The site on this DUF3892 domain-containing protein from Pseudomonas poses a mixed chemical problem. Aromatic and aliphatic side chains on its helical and strand surfaces lie among hydroxyls, amides and charges, so an antibody Fv has to cover nonpolar surface while leaving polar groups with partners. Every structure here, and every judgment of whether binding rises, falls or holds, is computed rather than measured.

Target sequence: MYIQRIRVSKQTGNIVYVAAYEPGSDTFYWVHRGFIAQLINQGVPFNTRYKKGENWVTGARVEVYEGDFLRTVANGTERDNLESLPTEKV

Starting Fv: VH: EVKLVESGGGLVQPGGSLKLSCATSGFSLKESNMYWVRQNSEKRLEWVAFIFRKSNFQFYADIVKGRFTISRDNAKNTLYLQMSRLKSEDTAMYYCTRNRFDSRRKKHFDFYLDDWGQGTLVTVSA VL: DIQMTQTTSSLSASLGDRVTISCRASQDISSYINWYQQKPDGTVKLLIFYNKELQSGVPSRFSGSGSGTDYSLTISNLEQEDIATYFCQQVLTLNFTFGGGTKLEIL

The two are predicted to dock like this:
């Protein structure tokens, strides 16, 4: 599963919703971060995915921290983290 | 016409196993998100399991995780629920349901249950 | 888990009435709510998704409203075919919890 966009709270700056994509799909789901955390805890793998030039690149693995928050596993590349994805404030 | 026909329900002892089937027609099973939902004797509805249309990733209600497995055979247009270590609390009518994916709703969570079968009854009793 | 409460388990009304069925979430669900109708024969169908969106083929006399934790299904001009039990469901997080249902009877 891939995350390509995020929605953050205007009040806290925390991620609230993510655009989740299935492998091989051009369509997505806007889902709550807590739902994603629950899926990861059940063994559903998530990575970021981002554009590099004209191509989509699989980014860092997404993991759960502090109960139900999401972060990327550090790999030395800032472009593949959650915070570098296209962001909308809600 | 969309059809969902559940089968394989029956009477089973506690600790037993049962495999439910859902024969599908009138839509592409391989292109559909699929669910199992149950209704107990108190008429309470409970979501049980989900399988994604493309990835075949699956997830479960906490109360059935590790005991139930959702799967599908796209060649046979059939959805399955393998149930193991059954408990009296699992006594319910089991519905096969479909989420019709709608790409027009890009800003919302689209997990809703468009089409429901008529159900198959599972009774877990000593 | 997000709990969904339909405090009214049974409701009686007359043909032509306007009926409102309430559903309360244990936390803000941001309109991530669906409404279902179960007929006496056990047949279930989706009425409303994402709080206010009417499913194809559902009469316009059905409508959803509310926000935050408090949501309602309204049936205008009640008809005989509307005899059913009505369920809300949250779809924000697992376990996609349903309300206990509200049985509608016609006098």
């Amino acid at each position: 599963m891939y995350i390509q966009r995020i929605r953050v709270s205007k009040q806290t700056g925390n991620i609230v919703y993510v655009a989740a994509y299935e492998p091989g799909s051009d369509t997505f789901y806007w889902v709550h971060r807590g739902f994603i955390a629950q899926l990861i805890n059940q063994g559903v793998p998530f990575n970021t995915r981002y554009k590099k030039g004209e191509n989509w690149v699989t980014g860092a693995r997404v993991e759960v921290y502090e109960g139900d928050f999401l972060r990327t596993v550090a790999n030395g590349t800032e472009r593949d983290n959650l915070e570098s994805l296209p962001t909308e404030k809600v | 016409e969309v059809k969902l026909v559940e089968s394989g329900g029956g009477l089973v002892q506690p600790g037993g196993s049962l495999k439910l089937s859902c024969a599908t027609s009138g839509f592409s099973l391989k292109e559909s998100n699929m669910y199992w939902v149950r209704q107990n004797s108190e008429k309470r509805l409970e979501w049980v399991a989900f399988i994604f249309r493309k990835s075949n990733f699956q997830f479960y209600a906490d109360i059935v995780k590790g005991r139930f497995t959702i799967s599908r055979d796209n060649a046979k247009n059939t959805l399955y629920l393998q149930m193991s270590r059954l408990k009296s609390e699992d006594t319910a009518m089991y519905y096969c349901t479909r989420n019709r994916f709608d790409s027009r709703r890009k800003k919302h969570f689209d997990f809703y249950l468009d089409d429901w079968g008529q159900g198959t009854l599972v009774t877990v009793s000593a | 888990d997000i709990q969904m409460t339909q405090t009214t388990s049974s409701l009686s009304a007359s043909l032509g009435d306007r009926v409102t069925i309430s559903c309360r979430a244990s936390q803000d669900i941001s309109s991530y709510i669906n409404w279902y109708q179960q007929k006496p024969d056990g047949t279930v169908k989706l009425l409303i998704f994402y709080n206010k969106e009417l499913q194809s083929g559902v009469p316009s006399r059905f409508s959803g409203s509310g926000s935050g934790t408090d949501y309602s299904l309204t049936i205008s001009n009640l008809e005989q075919e509307d005899i059913a039990t009505y369920f809300c469901q949250q779809v924000l997080t697992l376990n996609f919890t349903f309300g206990g249902g509200t049985k509608l009877e016609i006098l």

Numbering is sequential along each chain, not by an antibody scheme. Binder residues are marked heavy-chain or light-chain, and all others belong to the target. Each variant is made from, and compared with, the template, meaning the best design so far.

## Variant 1: heavy-chain 57 and 109

Heavy-chain Phe57 to Ile changes a CDR-H2 residue lying against target Met1, Val44 and Pro45, and heavy-chain Phe109 to Asn changes a CDR-H3 contact with Val31. Once these substitutions are introduced, the predicted interaction strengthens, and this variant becomes the template.

The isoleucine keeps Met1 and Val44 and trades Pro45 for Pro23, while the asparagine only grazes Trp30 and Val31. Heavy-chain Arg53 loses its salt bridge to Glu22. Neither ring seems necessary, but the contacts do not explain the gain.

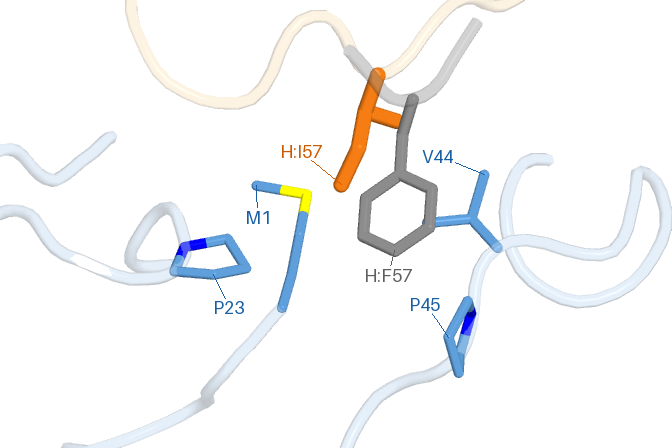
Heavy-chain Phe57 to Ile, with the old side chain gray, the new one orange, and target Met1, Pro23, Val44 and Pro45 blue. Dashes in these pictures mark polar contacts in a single prediction; the description keeps to bonds found in a majority of the models.

## Variant 2: heavy-chain 59, light-chain 32

Heavy-chain Phe59 to Trp enlarges a CDR-H2 ring resting on helical Phe35 and Leu39. Light-chain Tyr32 to Asp removes a CDR-L1 ring from Tyr17. Predicted affinity is severely compromised.

The tryptophan reaches the same partners, and the aspartate hydrogen-bonds to Tyr17. Poorer fit at the helix or lost packing on Tyr17 could be responsible.

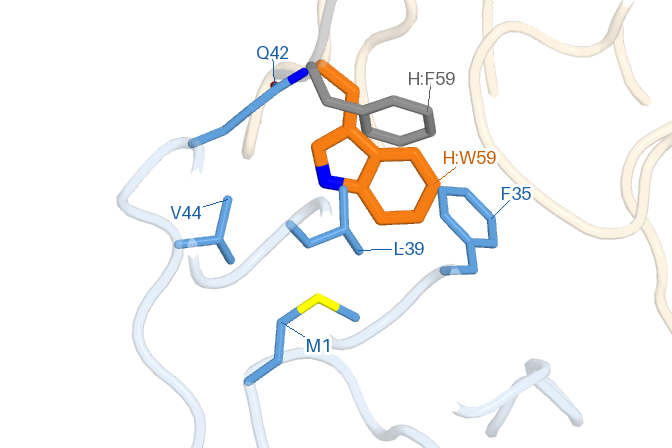
Heavy-chain Phe59 to Trp beside target Phe35, Leu39 and Gln42.

## Variant 3: heavy-chain 52 and 59

Heavy-chain Phe52 to Gln replaces a CDR-H2 ring touching Met1, Glu22 and Tyr29, and heavy-chain Phe59 to His alters the contact with Phe35 and Leu39. The computed binding call is a large loss.

No reliable pose emerges. Polar side chains are probably poor replacements on these largely nonpolar surfaces.

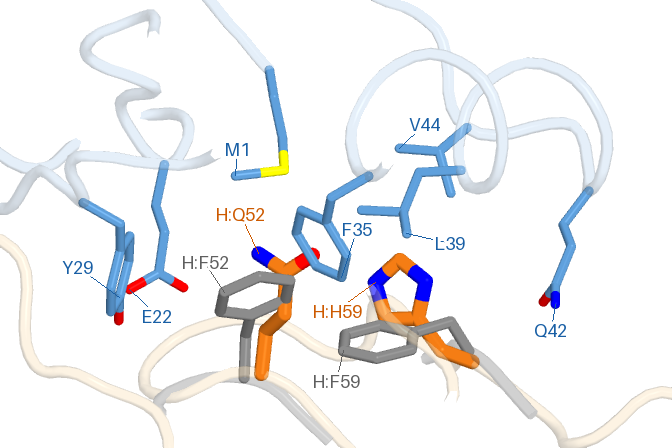
Heavy-chain Phe52 to Gln and Phe59 to His, overlaid on the template's pose near target Met1, Tyr29, Phe35 and Leu39.

## Variant 4: heavy-chain 57 and 59

Heavy-chain Ile57 to Glu puts a charge at the contact with Met1, Pro23 and Val44, alongside heavy-chain Phe59 to Trp at Phe35 and Leu39. Under these substitutions, the interface is expected to become much weaker.

The Fv cannot be placed with confidence. Burying a carboxylate among nonpolar groups may be costly, and the bulky indole may crowd the helix.

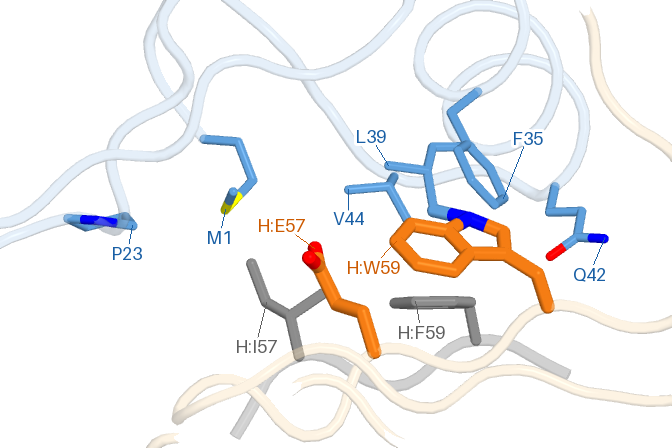
Heavy-chain Ile57 to Glu and Phe59 to Trp with target Met1, Pro23, Phe35, Leu39 and Val44.

## Variant 5: heavy-chain 101, light-chain 92

Heavy-chain Phe101 to Val shrinks a CDR-H3 residue covering Thr27 and Tyr29. Light-chain Leu92 to Ser shrinks a CDR-L3 residue against His32. In their presence, modeled binding appears essentially unaffected, and the template stays.

The valine keeps only Thr27, and the serine makes little contact. Heavy-chain Phe111 picks up Tyr29 and hydrogen bonds form elsewhere, which may compensate.

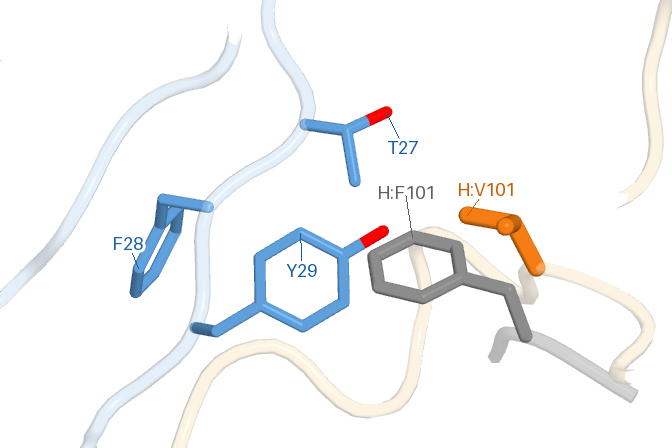
Heavy-chain Phe101 to Val beside target Thr27, Phe28 and Tyr29.

## Variant 6: heavy-chain 53 and 54, light-chain 92 and 93

Heavy-chain Arg53 to Tyr and Lys54 to Asn change residues that engage the loop carrying Glu22, Ser25 and Thr27. Light-chain Leu92 to Phe and Thr93 to Ala change contacts with His32 and, for the threonine, Gly34 and Phe35. When this set is modeled, the complex is strongly destabilized.

Without a dependable pose, the cause cannot be traced to either chain.

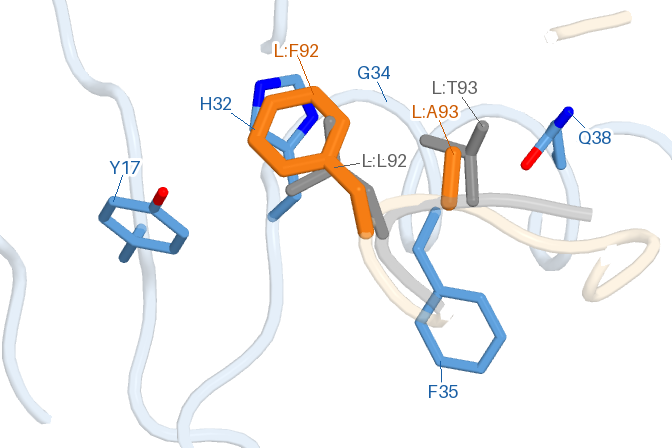
Light-chain Leu92 to Phe and Thr93 to Ala, overlaid on the template's pose near target His32, Gly34 and Phe35.

## Variant 7: heavy-chain 55 and 109, light-chain 93 and 94

Heavy-chain Ser55 to Arg replaces a hydrogen-bond partner of Glu22, and heavy-chain Asn109 to Met a residue skimming Trp30 and Val31. Light-chain Thr93 to Val and Leu94 to Asp alter two neighbors of Phe35, the leucine also holding Gln38. Once these are introduced, the predicted interaction weakens sharply.

The pose is uncertain. Plausible costs include the lost hydroxyl at Glu22 and a charge beside Phe35.

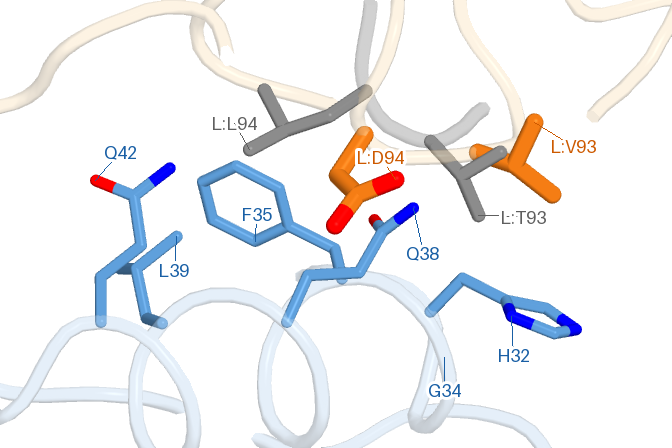
Light-chain Thr93 to Val and Leu94 to Asp, overlaid on the template's pose near target Gly34, Phe35 and Gln38.

## Variant 8: heavy-chain 59, light-chain 32

Heavy-chain Phe59 to Ser removes the ring on Phe35 and Leu39, and light-chain Tyr32 to Gly removes the ring on Tyr17. Predicted affinity is compromised.

The serine hydrogen-bonds to Gln42, and the glycine has no lasting contact. Other binder residues reach Leu39, but apparently neither this nor the new bond repays the lost packing.

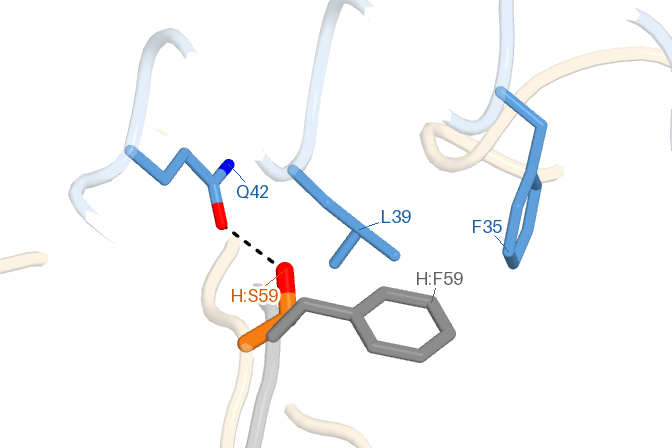
Heavy-chain Phe59 to Ser with target Phe35, Leu39 and Gln42.

## Variant 9: heavy-chain 101 and 111, light-chain 94 and 96

Heavy-chain Phe101 to Tyr adds a hydroxyl to the ring on Thr27 and Tyr29. Heavy-chain Phe111 to His, with light-chain Leu94 to Val and Phe96 to Tyr, changes side chains surrounding Phe35. The computed binding call is a large loss.

No trustworthy pose results. Smaller or more polar neighbors probably enclose Phe35 less well.

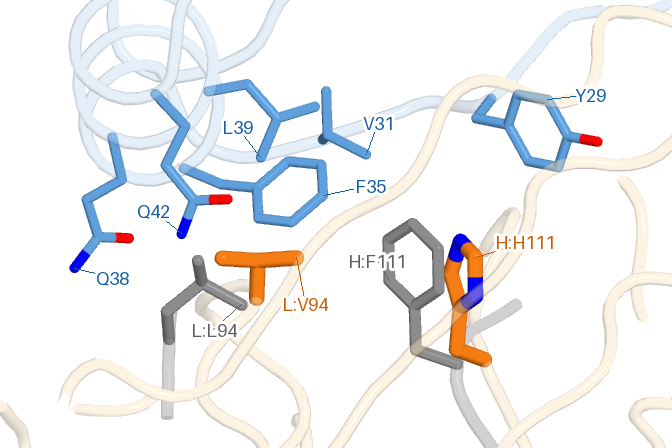
Light-chain Leu94 to Val and heavy-chain Phe111 to His, overlaid on the template's pose near target Val31, Phe35 and Gln38.

## Variant 10: heavy-chain 52, 54 and 59, light-chain 30

The heavy-chain substitutions are Phe52 to Trp (against Met1, Glu22 and Tyr29), Lys54 to Arg (against Glu22 and Ser25) and Phe59 to Ile (against Phe35 and Leu39). Light-chain Ser30 to Gly changes a marginal contact with Tyr17. Under these substitutions, the interface is expected to become weaker.

Most contacts survive, and the tryptophan adds Phe35, though the arginine lacks Ser25. The contacts offer little explanation, so shape may matter as well as hydrophobicity.

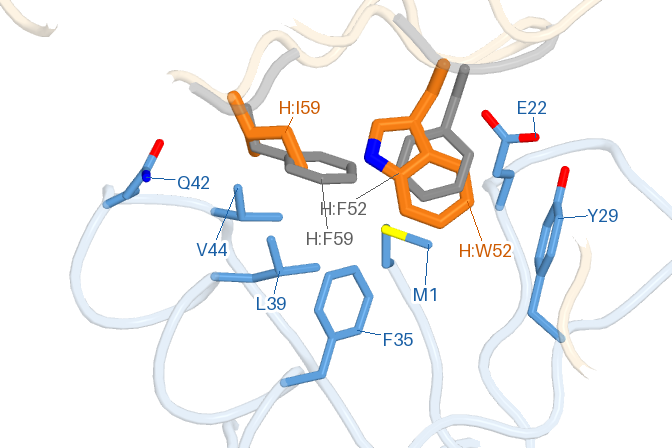
Heavy-chain Phe52 to Trp and Phe59 to Ile with target Met1, Tyr29, Phe35 and Leu39.

## Variant 11: heavy-chain 33, 59 and 109, light-chain 92

Heavy-chain Asn33 to Phe replaces a CDR-H1 hydrogen-bond partner of Tyr29. It comes with heavy-chain Phe59 to Ser at Phe35 and Leu39, heavy-chain Asn109 to Leu near Trp30 and Val31, and light-chain Leu92 to Phe at His32. In their presence, modeled binding appears greatly diminished.

The new leucine lies against Tyr29 and Val31 and pairs with the Trp30 backbone. However, Tyr29 loses its bond to the asparagine and its contact with heavy-chain Phe52, and the serine swaps helix packing for a bond to Gln42. These losses probably dominate.

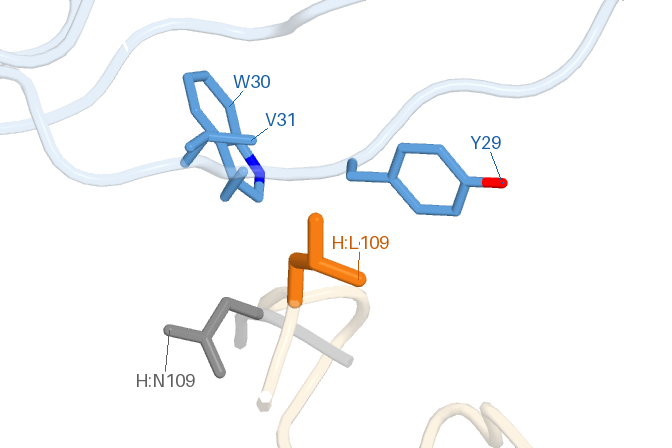
Heavy-chain Asn109 to Leu beside target Tyr29, Trp30 and Val31.

## Variant 12: heavy-chain 52 and 59

Heavy-chain Phe52 to Ala removes the ring touching Met1, Glu22 and Tyr29, and heavy-chain Phe59 to Tyr adds a hydroxyl near Phe35 and Leu39. When the pair is modeled, the complex is strongly destabilized.

Its geometry is unresolved. The alanine may leave a cavity, and the hydroxyl may lack room or a partner.

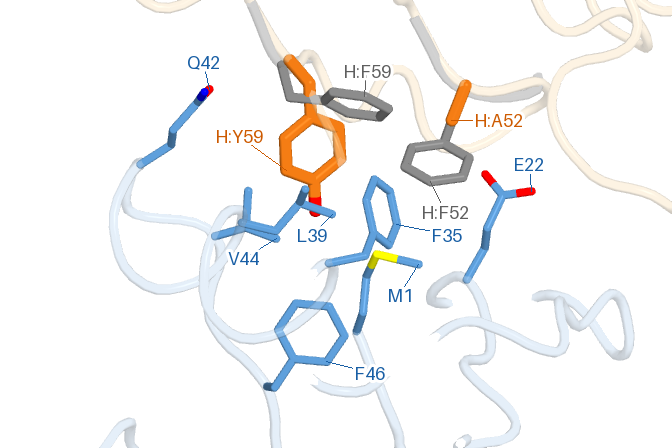
Heavy-chain Phe52 to Ala and Phe59 to Tyr, overlaid on the template's pose near target Met1, Glu22, Phe35 and Leu39.

## Variant 13: heavy-chain 101, light-chain 92

Heavy-chain Phe101 to Gly deletes the side chain on Thr27 and Tyr29, and light-chain Leu92 to Asn makes the His32 contact polar. Once both are introduced, the predicted interaction persists about unaltered, and neither is carried forward.

The glycine loses steady contact, while the asparagine keeps His32 and hydrogen-bonds to Tyr17. Heavy-chain Phe111 again takes up Tyr29, perhaps making the deleted ring dispensable.

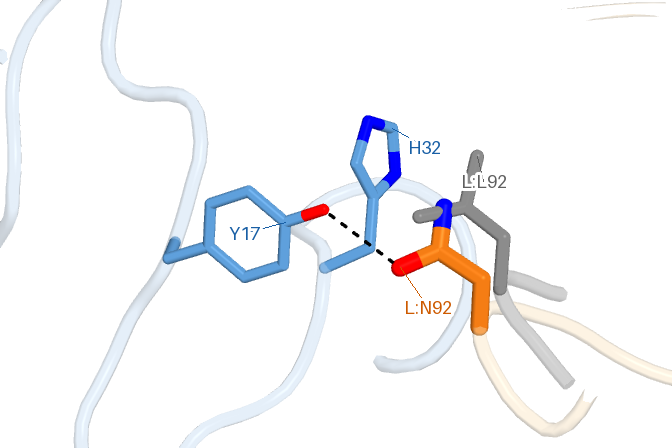
Light-chain Leu92 to Asn with target Tyr17 and His32.

## Variant 14: heavy-chain 52, 53 and 109, light-chain 92

The heavy-chain substitutions are Phe52 to Gln (against Met1, Glu22 and Tyr29), Arg53 to Tyr (bonded to Thr27) and Asn109 to Arg (near Trp30 and Val31). Light-chain Leu92 to Phe enlarges the residue on His32. Predicted affinity is severely compromised.

No convincing pose is found. Losing heavy-chain Phe52 is a plausible cause, though it is not isolated.

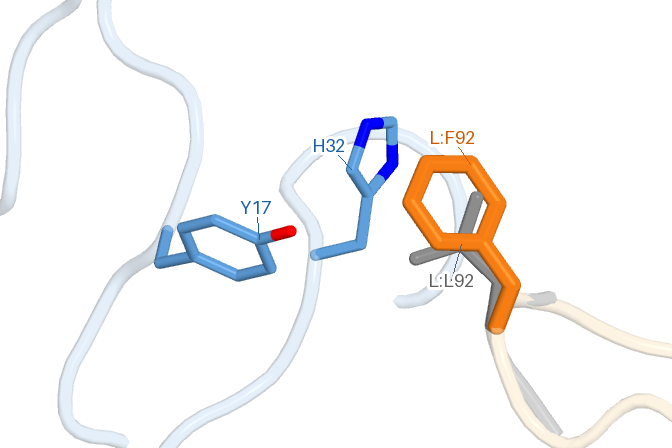
Light-chain Leu92 to Phe, overlaid on the template's pose near target Tyr17 and His32.

## Variant 15: heavy-chain 52 and 59

Heavy-chain Phe52 to Val and Phe59 to Val shrink the rings that together span Met1, Glu22, Tyr29, Phe35 and Leu39. The computed binding call is a large loss.

The Fv has no reliable placement. Valine is nonpolar but probably too short to fill the same space.

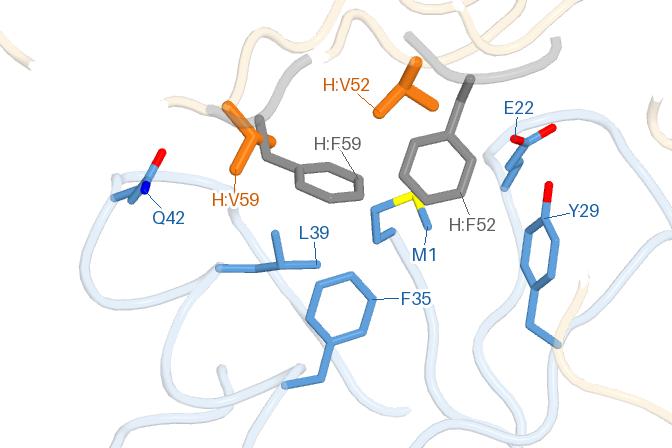
Heavy-chain Phe52 to Val and Phe59 to Val with target Met1, Tyr29, Phe35 and Leu39.

## Variant 16: heavy-chain 54, light-chain 30

Heavy-chain Lys54 to Tyr changes a residue that touches Glu22 and Ser25 and bonds to Glu22 through its own backbone. Light-chain Ser30 to Asn lengthens one that just brushes Tyr17. Under these substitutions, the interface is expected to become neither appreciably stronger nor weaker, so the template stays.

The tyrosine preserves the lysine's contacts, which may explain the tolerance. The asparagine hydrogen-bonds to Tyr17 with no evident net benefit.

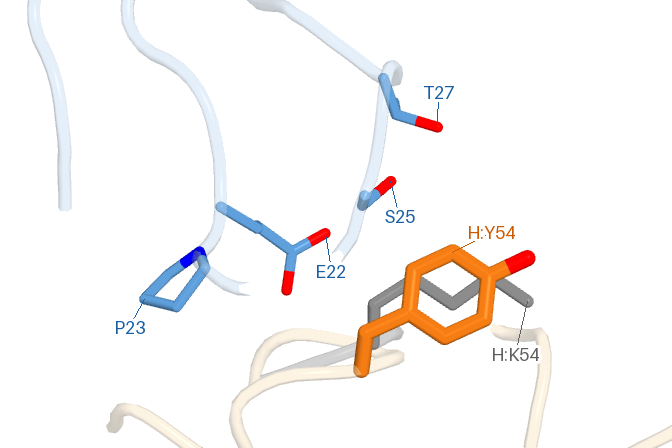
Heavy-chain Lys54 to Tyr beside target Glu22, Pro23, Ser25 and Thr27.

## Variant 17: heavy-chain 54 and 108, light-chain 30 and 32

Heavy-chain Lys54 to Asp reverses the charge beside Glu22 and Ser25, and heavy-chain His108 to Gln changes a CDR-H3 residue scarcely reaching Trp30. Light-chain Ser30 to Arg and Tyr32 to His alter a faint contact and a packing contact with Tyr17. In their presence, modeled binding appears enhanced, and this variant becomes the template.

The aspartate keeps the backbone bond to Glu22 and hydrogen-bonds to Ser25 and Thr27, possibly offsetting the nearby like charge and heavy-chain Arg53's lost bond to Thr27. The glutamine bonds to Arg7 and lies against Tyr17 and Trp30. Both new light-chain residues pack against and hydrogen-bond to Tyr17, with the arginine also reaching Val16. Fuller enclosure of Tyr17 may help, but no substitution can be credited alone.

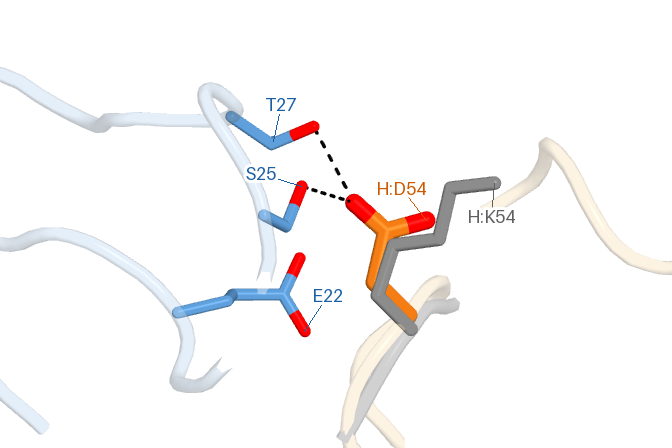
Heavy-chain Lys54 to Asp with target Glu22, Ser25 and Thr27.

## Variant 18: heavy-chain 59, 109 and 111, light-chain 93

Heavy-chain Phe59 to Tyr and Phe111 to Leu alter two rings on Phe35. Heavy-chain Asn109 to Asp changes a residue that now touches Val31 and bonds to the backbones of Trp30 and His32. Light-chain Thr93 to Val changes the contact with Gly34. When this set is modeled, the complex is strongly destabilized.

The pose is unreliable. Packing around Phe35 may suffer, and aspartate cannot donate a side-chain hydrogen bond as asparagine can.

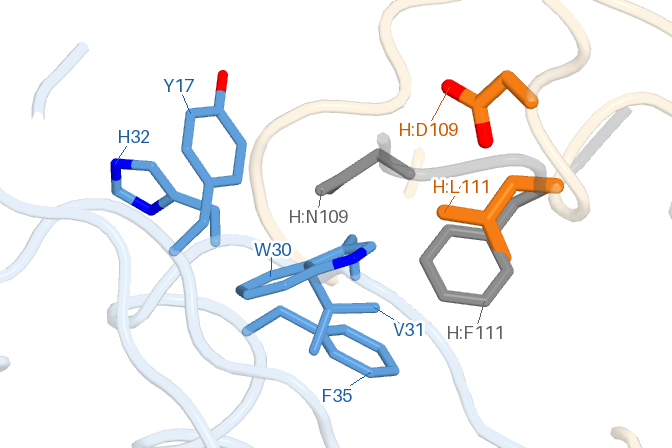
Heavy-chain Asn109 to Asp and Phe111 to Leu, overlaid on the template's pose near target Trp30, Val31, His32 and Phe35.

## What the predictions favor

The best design overall is variant 17. It carries heavy-chain Phe57 to Ile and Phe109 to Asn from variant 1, plus heavy-chain Lys54 to Asp and His108 to Gln and light-chain Ser30 to Arg and Tyr32 to His.

Final Fv: VH: EVKLVESGGGLVQPGGSLKLSCATSGFSLKESNMYWVRQNSEKRLEWVAFIFRDSNIQFYADIVKGRFTISRDNAKNTLYLQMSRLKSEDTAMYYCTRNRFDSRRKKQNDFYLDDWGQGTLVTVSA VL: DIQMTQTTSSLSASLGDRVTISCRASQDIRSHINWYQQKPDGTVKLLIFYNKELQSGVPSRFSGSGSGTDYSLTISNLEQEDIATYFCQQVLTLNFTFGGGTKLEIL

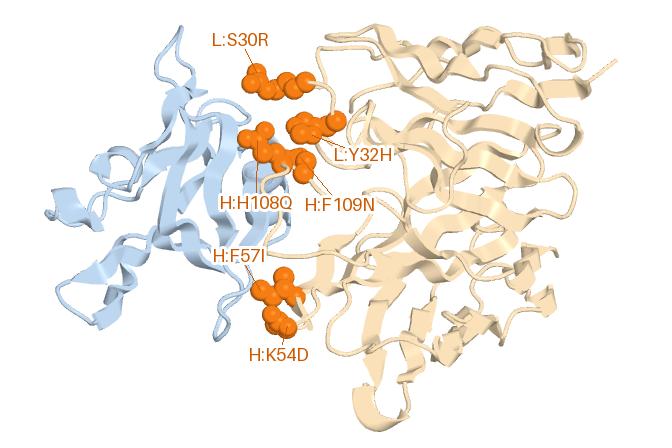
The whole final complex, with the target pale blue, the binder pale orange, and side chains that differ from the start as orange spheres.

The predictions favor a closely fitted nonpolar core. Heavy-chain Phe52 and Phe59 cover target Met1, Tyr29, Phe35 and Leu39, while heavy-chain Phe111 and light-chain Leu94 and Phe96 also surround Phe35. Every variant that changes one of these fares worse, although always with other substitutions present.

Around that core, they favor side chains that can hydrogen-bond: heavy-chain Asn33 at Tyr29, heavy-chain Asp54 and Ser55 at the Glu22 loop, heavy-chain Gln108 and Asn109 along the strands, and light-chain Arg30 and His32 at Tyr17. Heavy-chain 57 suits a nonpolar residue such as isoleucine. Heavy-chain 54 and 101 and light-chain 92 can accept quite different side chains.

The changes to avoid, on these predictions, are resizing the core rings or making them polar, placing carboxylates against nonpolar patches, and giving up core packing for an extra hydrogen bond.